An antibody Fv against a bacterial toxin

The starting design is an antibody Fv modelled against a bacterial toxin, or possibly one domain of it. Every structure here is computed, and the effect of each swap is inferred from those predictions rather than measured.

Target: MKSIKWGLLKNERLKTTRGASFEDIINSRLVAIKIHPHRKGQSIMLFEFKNYIWIAPYIEDEKDIFFKTLYPSRKYTKLYRKGELK

Starting design: VH: QVQLLESGGKLVKPGGSLRLSCAASGFTFRGDLMIWIRQAPGKGLEWISYITNDGSLKIYADSLMGRFTISRDNAKNSLYLQMNSLRTEDTAVYYCARRDIIVPKDDEPLDKIGHWGQGTLVTVSS VL: DIVMTQSPLSLPVTPGEPASISCRSSQSLLYSSANDDLEWYLQKPGQSPQLLIYLVDNRFSGVPDRFSGSGSGTDFTLKISRVEAEDAGVYYCMQEFNERLTFGGGTKVEIK

In silico complex, binder last:
């Protein structure tokens, strides 16, 4: 079992600047997991939070999953609402 | 048309206090994280502090030892730096800066220092 | 705090020649929470600094393609393929480990 971690100061900044915390997001419904299209060794988790798709890029090793940031996605929200997001 | 204008820099004696202001326009000030950065004459850049958009979180460089306080007034679109117990080493140009959000082609927003003020000179001398 | 060490401190360059500036961090940046941590800034004489490169190798809007960044971990490089007179100034690398900022000491590029 891997531990879930994130930067504490980053989490506080996300609450105020983007309106969501890592706690909010990990307690939301996971919709998809994808390989990060541009960053080697990273993946993204897609969550549905307040009727919007949020992207959580992360890295992992043998012990930990480390969430790096959070942001909402217009693109995946559109796909999700159409039933086209896998 | 983003504009950041610092003011209040002047000559102050060691041990004195000074309050710097930064007037912001051309963007939604209350939505952005704001930063103070300084540059001593002939020296490099040094980050001082930043404050989140609602003022709930204030972070300082360790080297300041609690002598400086960052604050903001979102109703006045203004950022402040209160400097106490000033030392000659605090002589510098003080820049107000904005953490811009850049949305790259992969839709991941990035927080960068994209806008800087002109700076205000603080001189601490006997 | 993470120390950013730049070299060289001064770099005289003949116009049209390449330039290369090095930046080394005291800790690896690979596992930082600020994945967009390594940036390059230019401060032209008498001006405020301006962003050139973010996320190690991405040019900011309006930055000419003669500027490029590279590196990973602790070692990072800014290259200018053909230096122009307008490129004169002091170049700074910057990182944002644990949401705290540190700048390198600067590299002064002078046009000969």
């Amino acid at each position: 079992m891997k531990s879930i971690k994130w930067g504490l100061l980053k989490n506080e900044r996300l609450k105020t600047t983007r309106g969501a915390s890592f706690e909010d997001i990990i307690n939301s419904r996971l919709v998809a997991i994808k390989i990060h299209p541009h960053r080697k060794g990273q993946s993204i988790m897609l969550f549905e939070f307040k009727n919007y798709i949020w992207i959580a890029p992360y890295i992992e090793d043998e012990k930990d999953i480390f969430f790096k940031t959070l942001y909402p996605s217009r693109k995946y929200t559109k796909l999700y609402r159409k039933g086209e997001l896998k | 048309q983003v504009q950041l204008l610092e003011s209040g820099g002047k000559l102050v004696k060691p041990g004195g206090s000074l309050r710097l202001s930064c007037a912001a326009s051309g963007f939604t000030f209350r939505g952005d994280l704001m930063i103070w950065i300084r540059q001593a004459p002939g020296k490099g850049l040094e980050w001082i502090s930043y404050i989140t958009n609602d003022g709930s979180l204030k972070i300082y460089a360790d080297s300041l030892m609690g002598r400086f306080t960052i604050s903001r007034d979102n109703a006045k679109n203004s950022l402040y730096l209160q400097m106490n117990s000033l030392r000659t080493e605090d002589t510098a140009v003080y820049y107000c800066a904005r953490r811009d959000i850049i949305v790259p082609k992969d839709d991941e927003p990035l927080d960068k220092i994209g806008h800087w003020g002109q700076g205000t000179l603080v001189t601490v001398s006997s | 705090d993470i120390v950013m060490t730049q070299s060289p401190l001064s770099l005289p360059v003949t116009p049209g020649e390449p330039a290369s500036i090095s930046c080394r961090s005291s800790q690896s940046l690979l596992y930082s929470s600020a994945n967009d941590d390594l940036e390059w800034y230019l401060q032209k004489p008498g001006q405020s600094p301006q962003l050139l490169i973010y996320l190690v190798d991405n040019r900011f809007s309006g930055v000419p393609d003669r500027f490029s960044g590279s590196g990973s971990g602790t070692d990072f490089t800014l290259k200018i393929s053909r230096v122009e007179a307008e490129d004169a100034g002091v170049y700074y690398c910057m990182q944002e480990f644990n949401e705290r900022l540190t700048f390198g000491g600067g590299t002064k590029v002078e046009i000969k």

Heavy-chain residues carry the prefix H:, light-chain residues L:, and target residues none. Numbering is sequential along each chain. The Fv sits across a helical patch, where H:Asp111, L:Glu96 and L:Glu99 form salt bridges with Arg13 and the CDR-H2 loop covers Leu9, Glu12 and Thr16. CDR-H3 reaches the loop residues His38, Arg39 and Tyr71, while CDR-L1 meets the strand residues Ile59 and Phe66. Each design is compared with the template, the best design so far.

The first design combines H:Leu57→Val, L:Tyr31→Asn and L:Asn35→Gly. The leucine lies against Leu9 and Glu12, the tyrosine against Ile59 and Phe66, and the asparagine against Arg39. With these swaps introduced, predicted affinity falls. No reliable pose emerges. Each replacement is smaller, so lost packing is a plausible cause, though no single swap can be blamed.

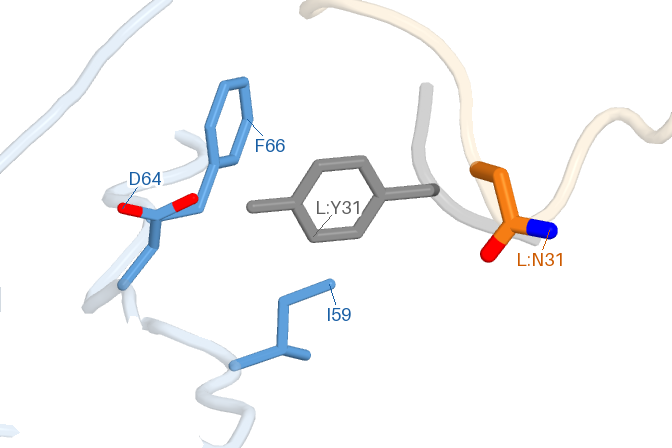
L:Tyr31→Asn near Ile59, Asp64 and Phe66, with the old side chain gray, the new one orange and target residues blue. Throughout, dashed lines are the polar contacts of just the one model drawn; the text goes by what most predictions agree on, which may be fewer bonds.

Consider L:Ala34→Gly, at a CDR-L1 residue with no steady target contact. Relative to the template, predicted affinity is raised. The glycine grazes Lys68, and the backbone of L:Leu30 gains a hydrogen bond to that lysine. Glycine allows backbone angles that alanine disfavors, which may let the loop settle against the target. This design becomes the template.

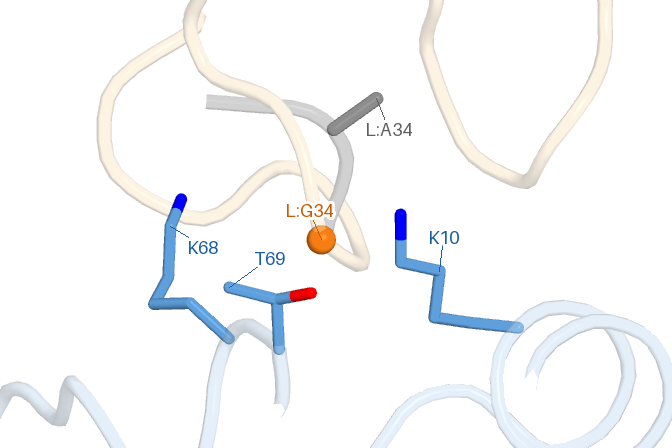
L:Ala34→Gly near Lys10, Lys68 and Thr69.

Next door, L:Ser33→Asn enlarges a residue that brushes Gly7, Lys10, Phe66 and Lys68. The swap greatly weakens predicted binding and is dropped. The placement of the Fv becomes uncertain, perhaps because the loop, as arranged in this template, has little room for an amide.

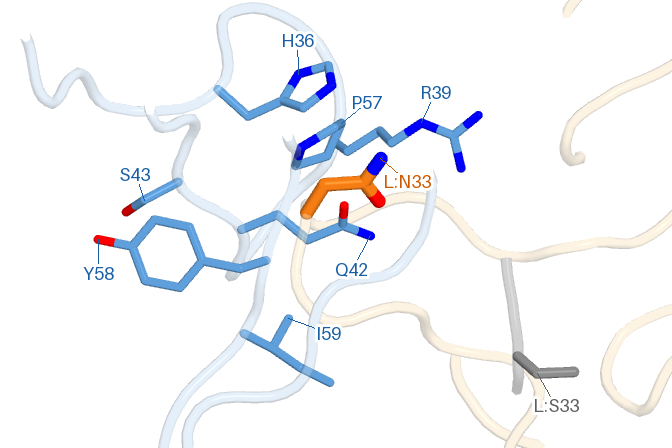
L:Ser33→Asn amid target residues including Arg39, Gln42 and Ile59.

H:Leu33→Arg, L:Leu30→Ile and L:Leu55→Gln come together. H:Leu33 rests on Arg13, L:Leu30 bonds through its backbone to Lys68, and L:Leu55 only skims Arg39. Relative to the template, this design is predicted to bind better, and all three swaps are kept. L:Gln55 hydrogen-bonds to Arg39, and L:Ile30 takes over from L:Tyr31 against Ile59. H:Arg33 and H:Thr52 lie against Arg13, which loses its salt bridge with H:Asp111 and is no longer close to H:Arg99. Arginines can stack despite their like charge, and glutamine suits a charged neighbor better than leucine does, but the credit cannot be divided.

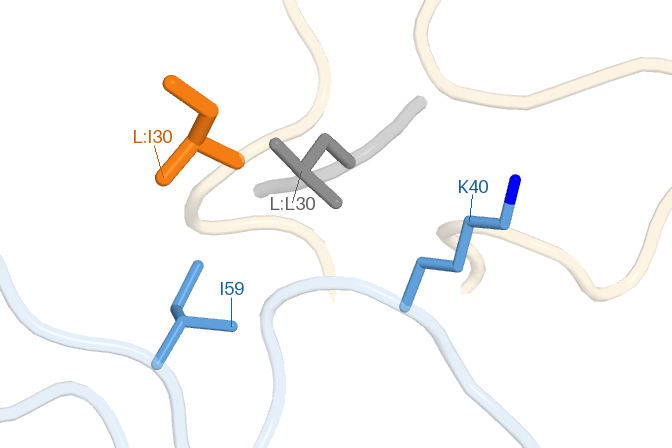
L:Leu30→Ile near Lys40 and Ile59.

The next design carries H:Arg33→Phe, H:Ser56→Gly and L:Tyr31→Pro, at residues that meet Arg13, Thr16 (lightly) and Phe66 respectively. With these introduced, computed affinity falls steeply, and the template stands. There is no dependable pose to inspect. Proline removes an aromatic contact and restricts the CDR-L1 backbone, but either heavy-chain swap could also contribute.

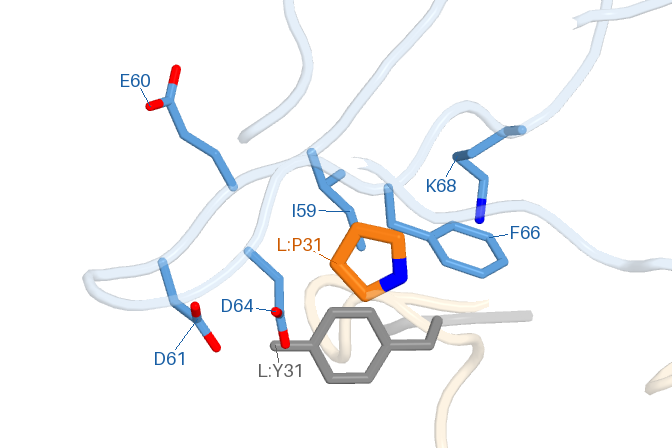
L:Tyr31→Pro amid target residues including Ile59, Phe66 and Lys68.

Consider H:Asp54→Glu, L:Tyr31→Glu and L:Gln55→Ile. The aspartate just reaches Thr16, the tyrosine covers Phe66, and the glutamine bonds to Arg39. Predicted affinity is sharply lowered, and the swaps are discarded. The complex is not modelled with confidence, but the chemistry looks mismatched: a charge replaces the ring facing Phe66, and a hydrocarbon replaces the amide facing Arg39.

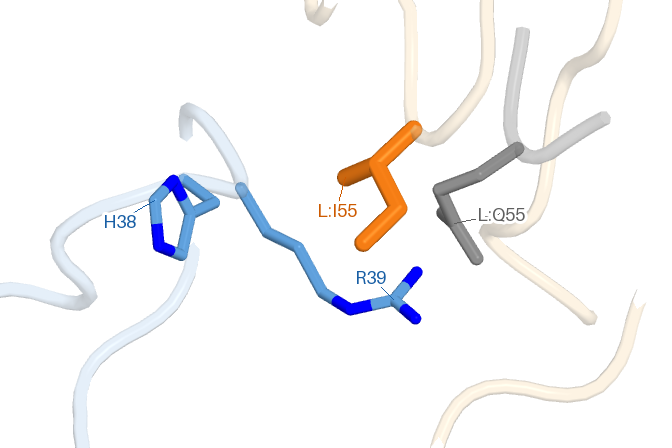
L:Gln55→Ile near His38 and Arg39.

Another design joins H:Arg33→Ala, L:Tyr31→His and L:Glu99→Ser. Besides the contacts with Arg13 and Phe66, this alters a glutamate that lies along Leu9 and Lys10 and pairs with Arg13. The combination greatly weakens predicted binding and is set aside. No trustworthy pose results. Alanine and serine probably leave Arg13 poorly covered, and serine cannot replace the salt bridge.

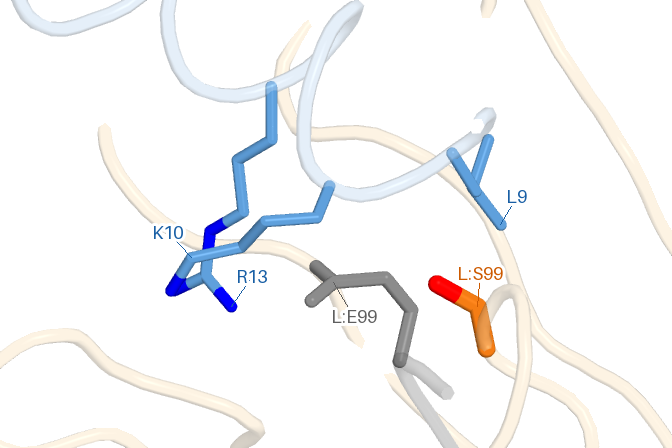
L:Glu99→Ser near Leu9, Lys10 and Arg13.

H:Ser56→Asn, H:Ile59→Leu and H:Glu108→Gly alter both CDR-H2 and CDR-H3. The serine grazes Thr16, the isoleucine sits on Leu9, and the glutamate pairs with Arg39 while resting on Tyr71. Relative to the template, this design is expected to bind far worse, and it is dropped. Its pose is unresolved. Removing the glutamate side chain is the most drastic change and a natural suspect, though it is not tested alone.

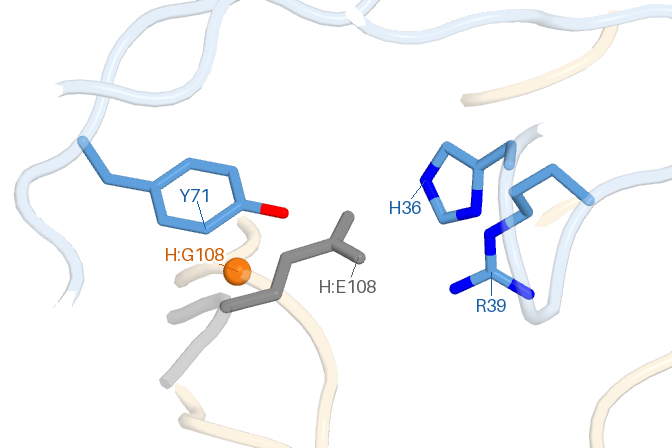
H:Glu108→Gly near His36, Arg39 and Tyr71.

The following design makes H:Arg33→Leu, H:Pro104→Gly and H:Pro109→Ile. The arginine adjoins Arg13, H:Pro104 has no steady contact, and H:Pro109 nestles against Arg18 and Tyr71. With these introduced, modelled affinity falls a long way, and the template is unchanged. No firm pose is found. Losing both prolines may loosen CDR-H3, but the return to leucine at H:33 clouds that reading.

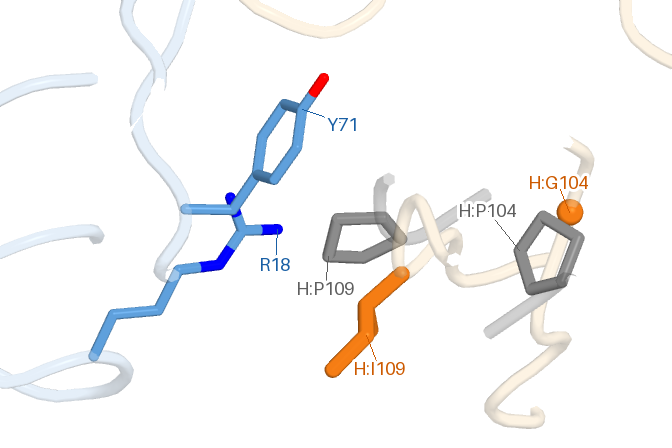
H:Pro109→Ile and H:Pro104→Gly, with Arg18 and Tyr71.

Consider L:Glu99→Asp alone, which shortens the acid that contacts Leu9, Lys10 and Arg13. Predicted affinity is greatly lowered, so glutamate stays. The Fv has no convincing placement. Since the charge is preserved, length seems to matter: glutamate can lie along the helix and still reach Arg13, whereas aspartate, like serine, may fall short.

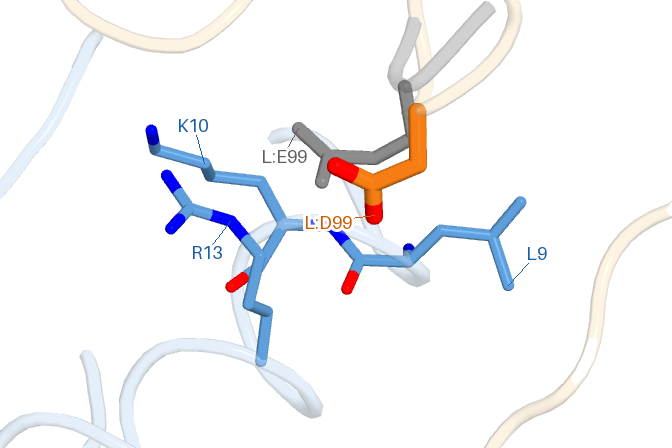
L:Glu99→Asp near Leu9, Lys10 and Arg13.

H:Arg33→Glu reverses the charge of a residue pressed against Arg13. The swap weakens predicted binding and is not kept. The glutamate does form a salt bridge with Arg13, but H:Arg99 is again close to that like charge. H:Thr52 leaves Arg13, L:Tyr31 replaces L:Ile30 on Ile59, and L:Asp36 loses a hydrogen bond to Gln42. The new ion pair apparently does not repay this wider rearrangement.

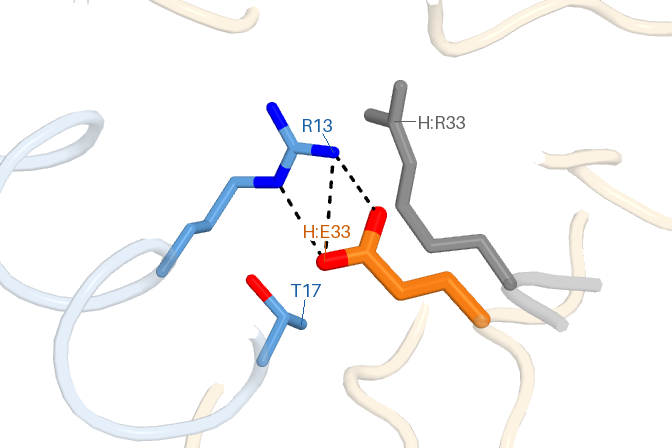
H:Arg33→Glu near Arg13 and Thr17.

L:Ser33→Asn now returns on the current template, where the serine lightly touches Phe66 and Lys68. Relative to the template, this design is predicted to bind better, and it takes over. The asparagine skims Lys40, Gly41, Gln42 and Ile59, while L:Glu96 gains a salt bridge with Lys10. The same swap was very costly earlier, so the intervening changes at H:33, L:30 and L:55 presumably allow a loop arrangement that accommodates it.

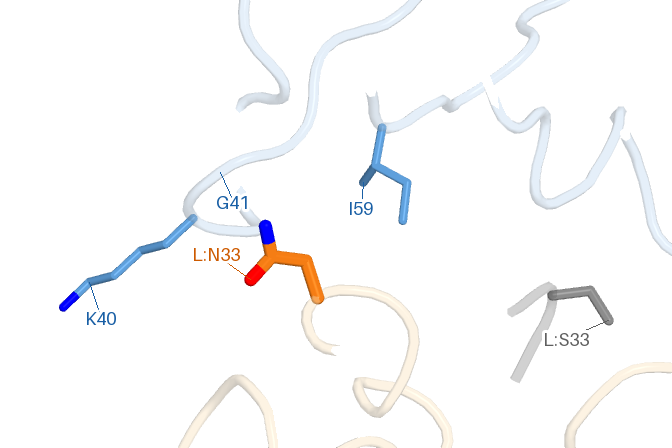
L:Ser33→Asn near Lys40, Gly41 and Ile59.

H:Met34→Asp, H:Pro104→Gly and L:Leu38→Arg all replace residues without steady target contacts. With these introduced, predicted affinity rises, and all three enter the template. The new residues also stay clear of the target. Elsewhere, H:Ser56 closes on Thr16, H:Lys105 meets His38 and H:Asp106 pairs with Lys75, while L:Glu96 and L:Glu99 lose their salt bridges with Lys10. The effect seems indirect, perhaps through loop shape, and the contacts do not reveal which swap is responsible.

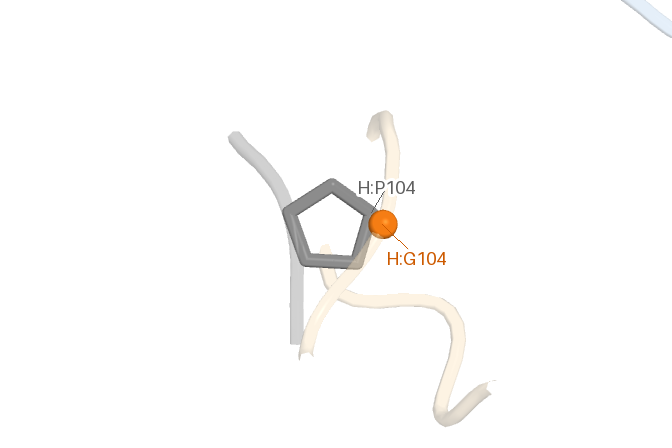
H:Pro104→Gly, with no target residue close enough to be drawn.

Consider H:Glu108→Asp, H:Leu110→Lys and L:Asp36→Gln. All three original residues meet Arg39, the leucine only faintly and the acids through salt bridges. H:Glu108 also rests on Tyr71, and L:Asp36 pairs with Lys68 and bonds to Gln42. Predicted affinity is steeply lowered, and the template is retained. H:Asp108 keeps its predecessor's contacts, and H:Lys110 makes no steady one. L:Gln36 hydrogen-bonds to Arg39 and touches Lys68 but cannot form salt bridges. H:Asp107 gains a bond to the Lys75 backbone, while the contacts just gained at Thr16, His38 and Lys75 disappear. Removing an acid and adding a base probably suits this positive surface poorly.

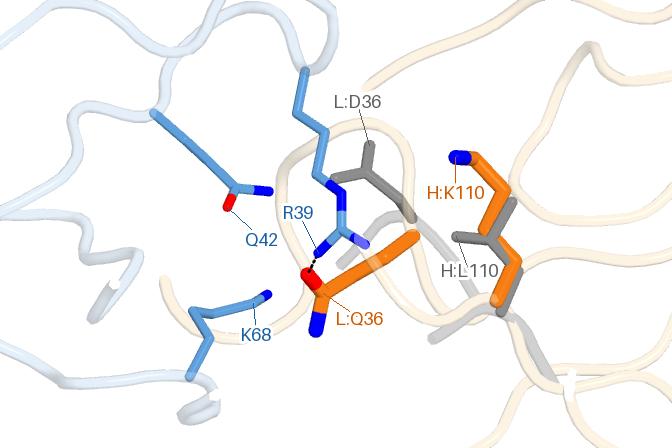
L:Asp36→Gln and H:Leu110→Lys, with Arg39, Gln42 and Lys68.

L:Arg100→Lys changes a CDR-L3 residue that merely grazes Leu9. The swap leaves predicted binding about the same, and arginine is retained. Lysine makes the same glancing contact, suggesting that this peripheral position accepts either base.

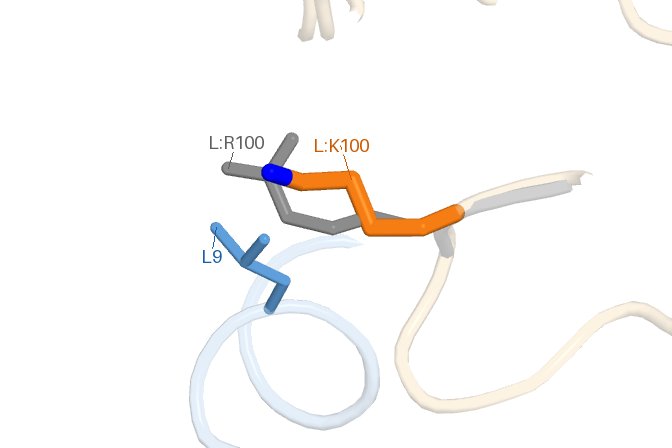
L:Arg100→Lys near Leu9.

The best design overall carries H:Leu33→Arg, H:Met34→Asp, H:Pro104→Gly, L:Leu30→Ile, L:Ser33→Asn, L:Ala34→Gly, L:Leu38→Arg and L:Leu55→Gln. It is predicted to bind far better than the starting design, with a confidently modelled interface.

Final design: VH: QVQLLESGGKLVKPGGSLRLSCAASGFTFRGDRDIWIRQAPGKGLEWISYITNDGSLKIYADSLMGRFTISRDNAKNSLYLQMNSLRTEDTAVYYCARRDIIVGKDDEPLDKIGHWGQGTLVTVSS VL: DIVMTQSPLSLPVTPGEPASISCRSSQSLIYSNGNDDREWYLQKPGQSPQLLIYQVDNRFSGVPDRFSGSGSGTDFTLKISRVEAEDAGVYYCMQEFNERLTFGGGTKVEIK

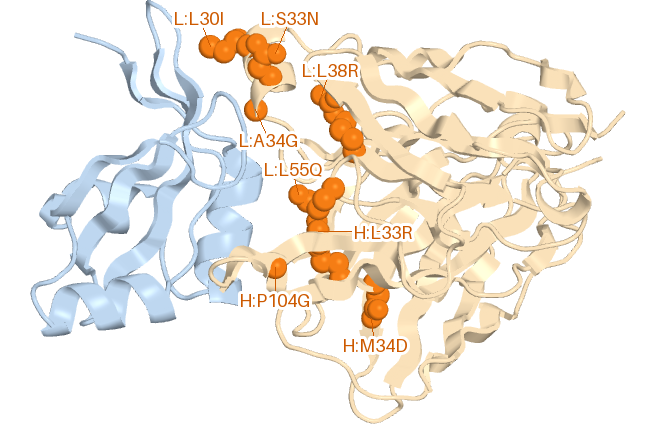
The whole final complex, with the target pale blue, the binder pale orange and side chains that differ from the start as orange spheres.

Against this target, the predictions favor acids placed to reach its basic residues. L:Glu99 and H:Asp111 meet Arg13, H:Glu108 and L:Asp36 meet Arg39, L:Asp36 also meets Lys68, and H:Asp107 and H:Asp106 meet Arg74 and Lys75. Charge alone is an incomplete guide, since L:99 needs the length of glutamate and H:33 does better with arginine than with glutamate beside Arg13.

Around these ion pairs, the favored design keeps an aromatic L:Tyr31 on Phe66, a hydrophobic H:Ile59 on Leu9, H:Pro109 against Arg18 and Tyr71, and a polar L:Gln55 at Arg39. Every design that replaces the tyrosine fares worse, though always alongside other swaps. Glycine is favored at L:34, and asparagine at L:33 only in the later setting. The predictions argue against shortening or neutralizing the acids at the interface, stripping away its packing, and assuming that a swap will behave the same way on a different template.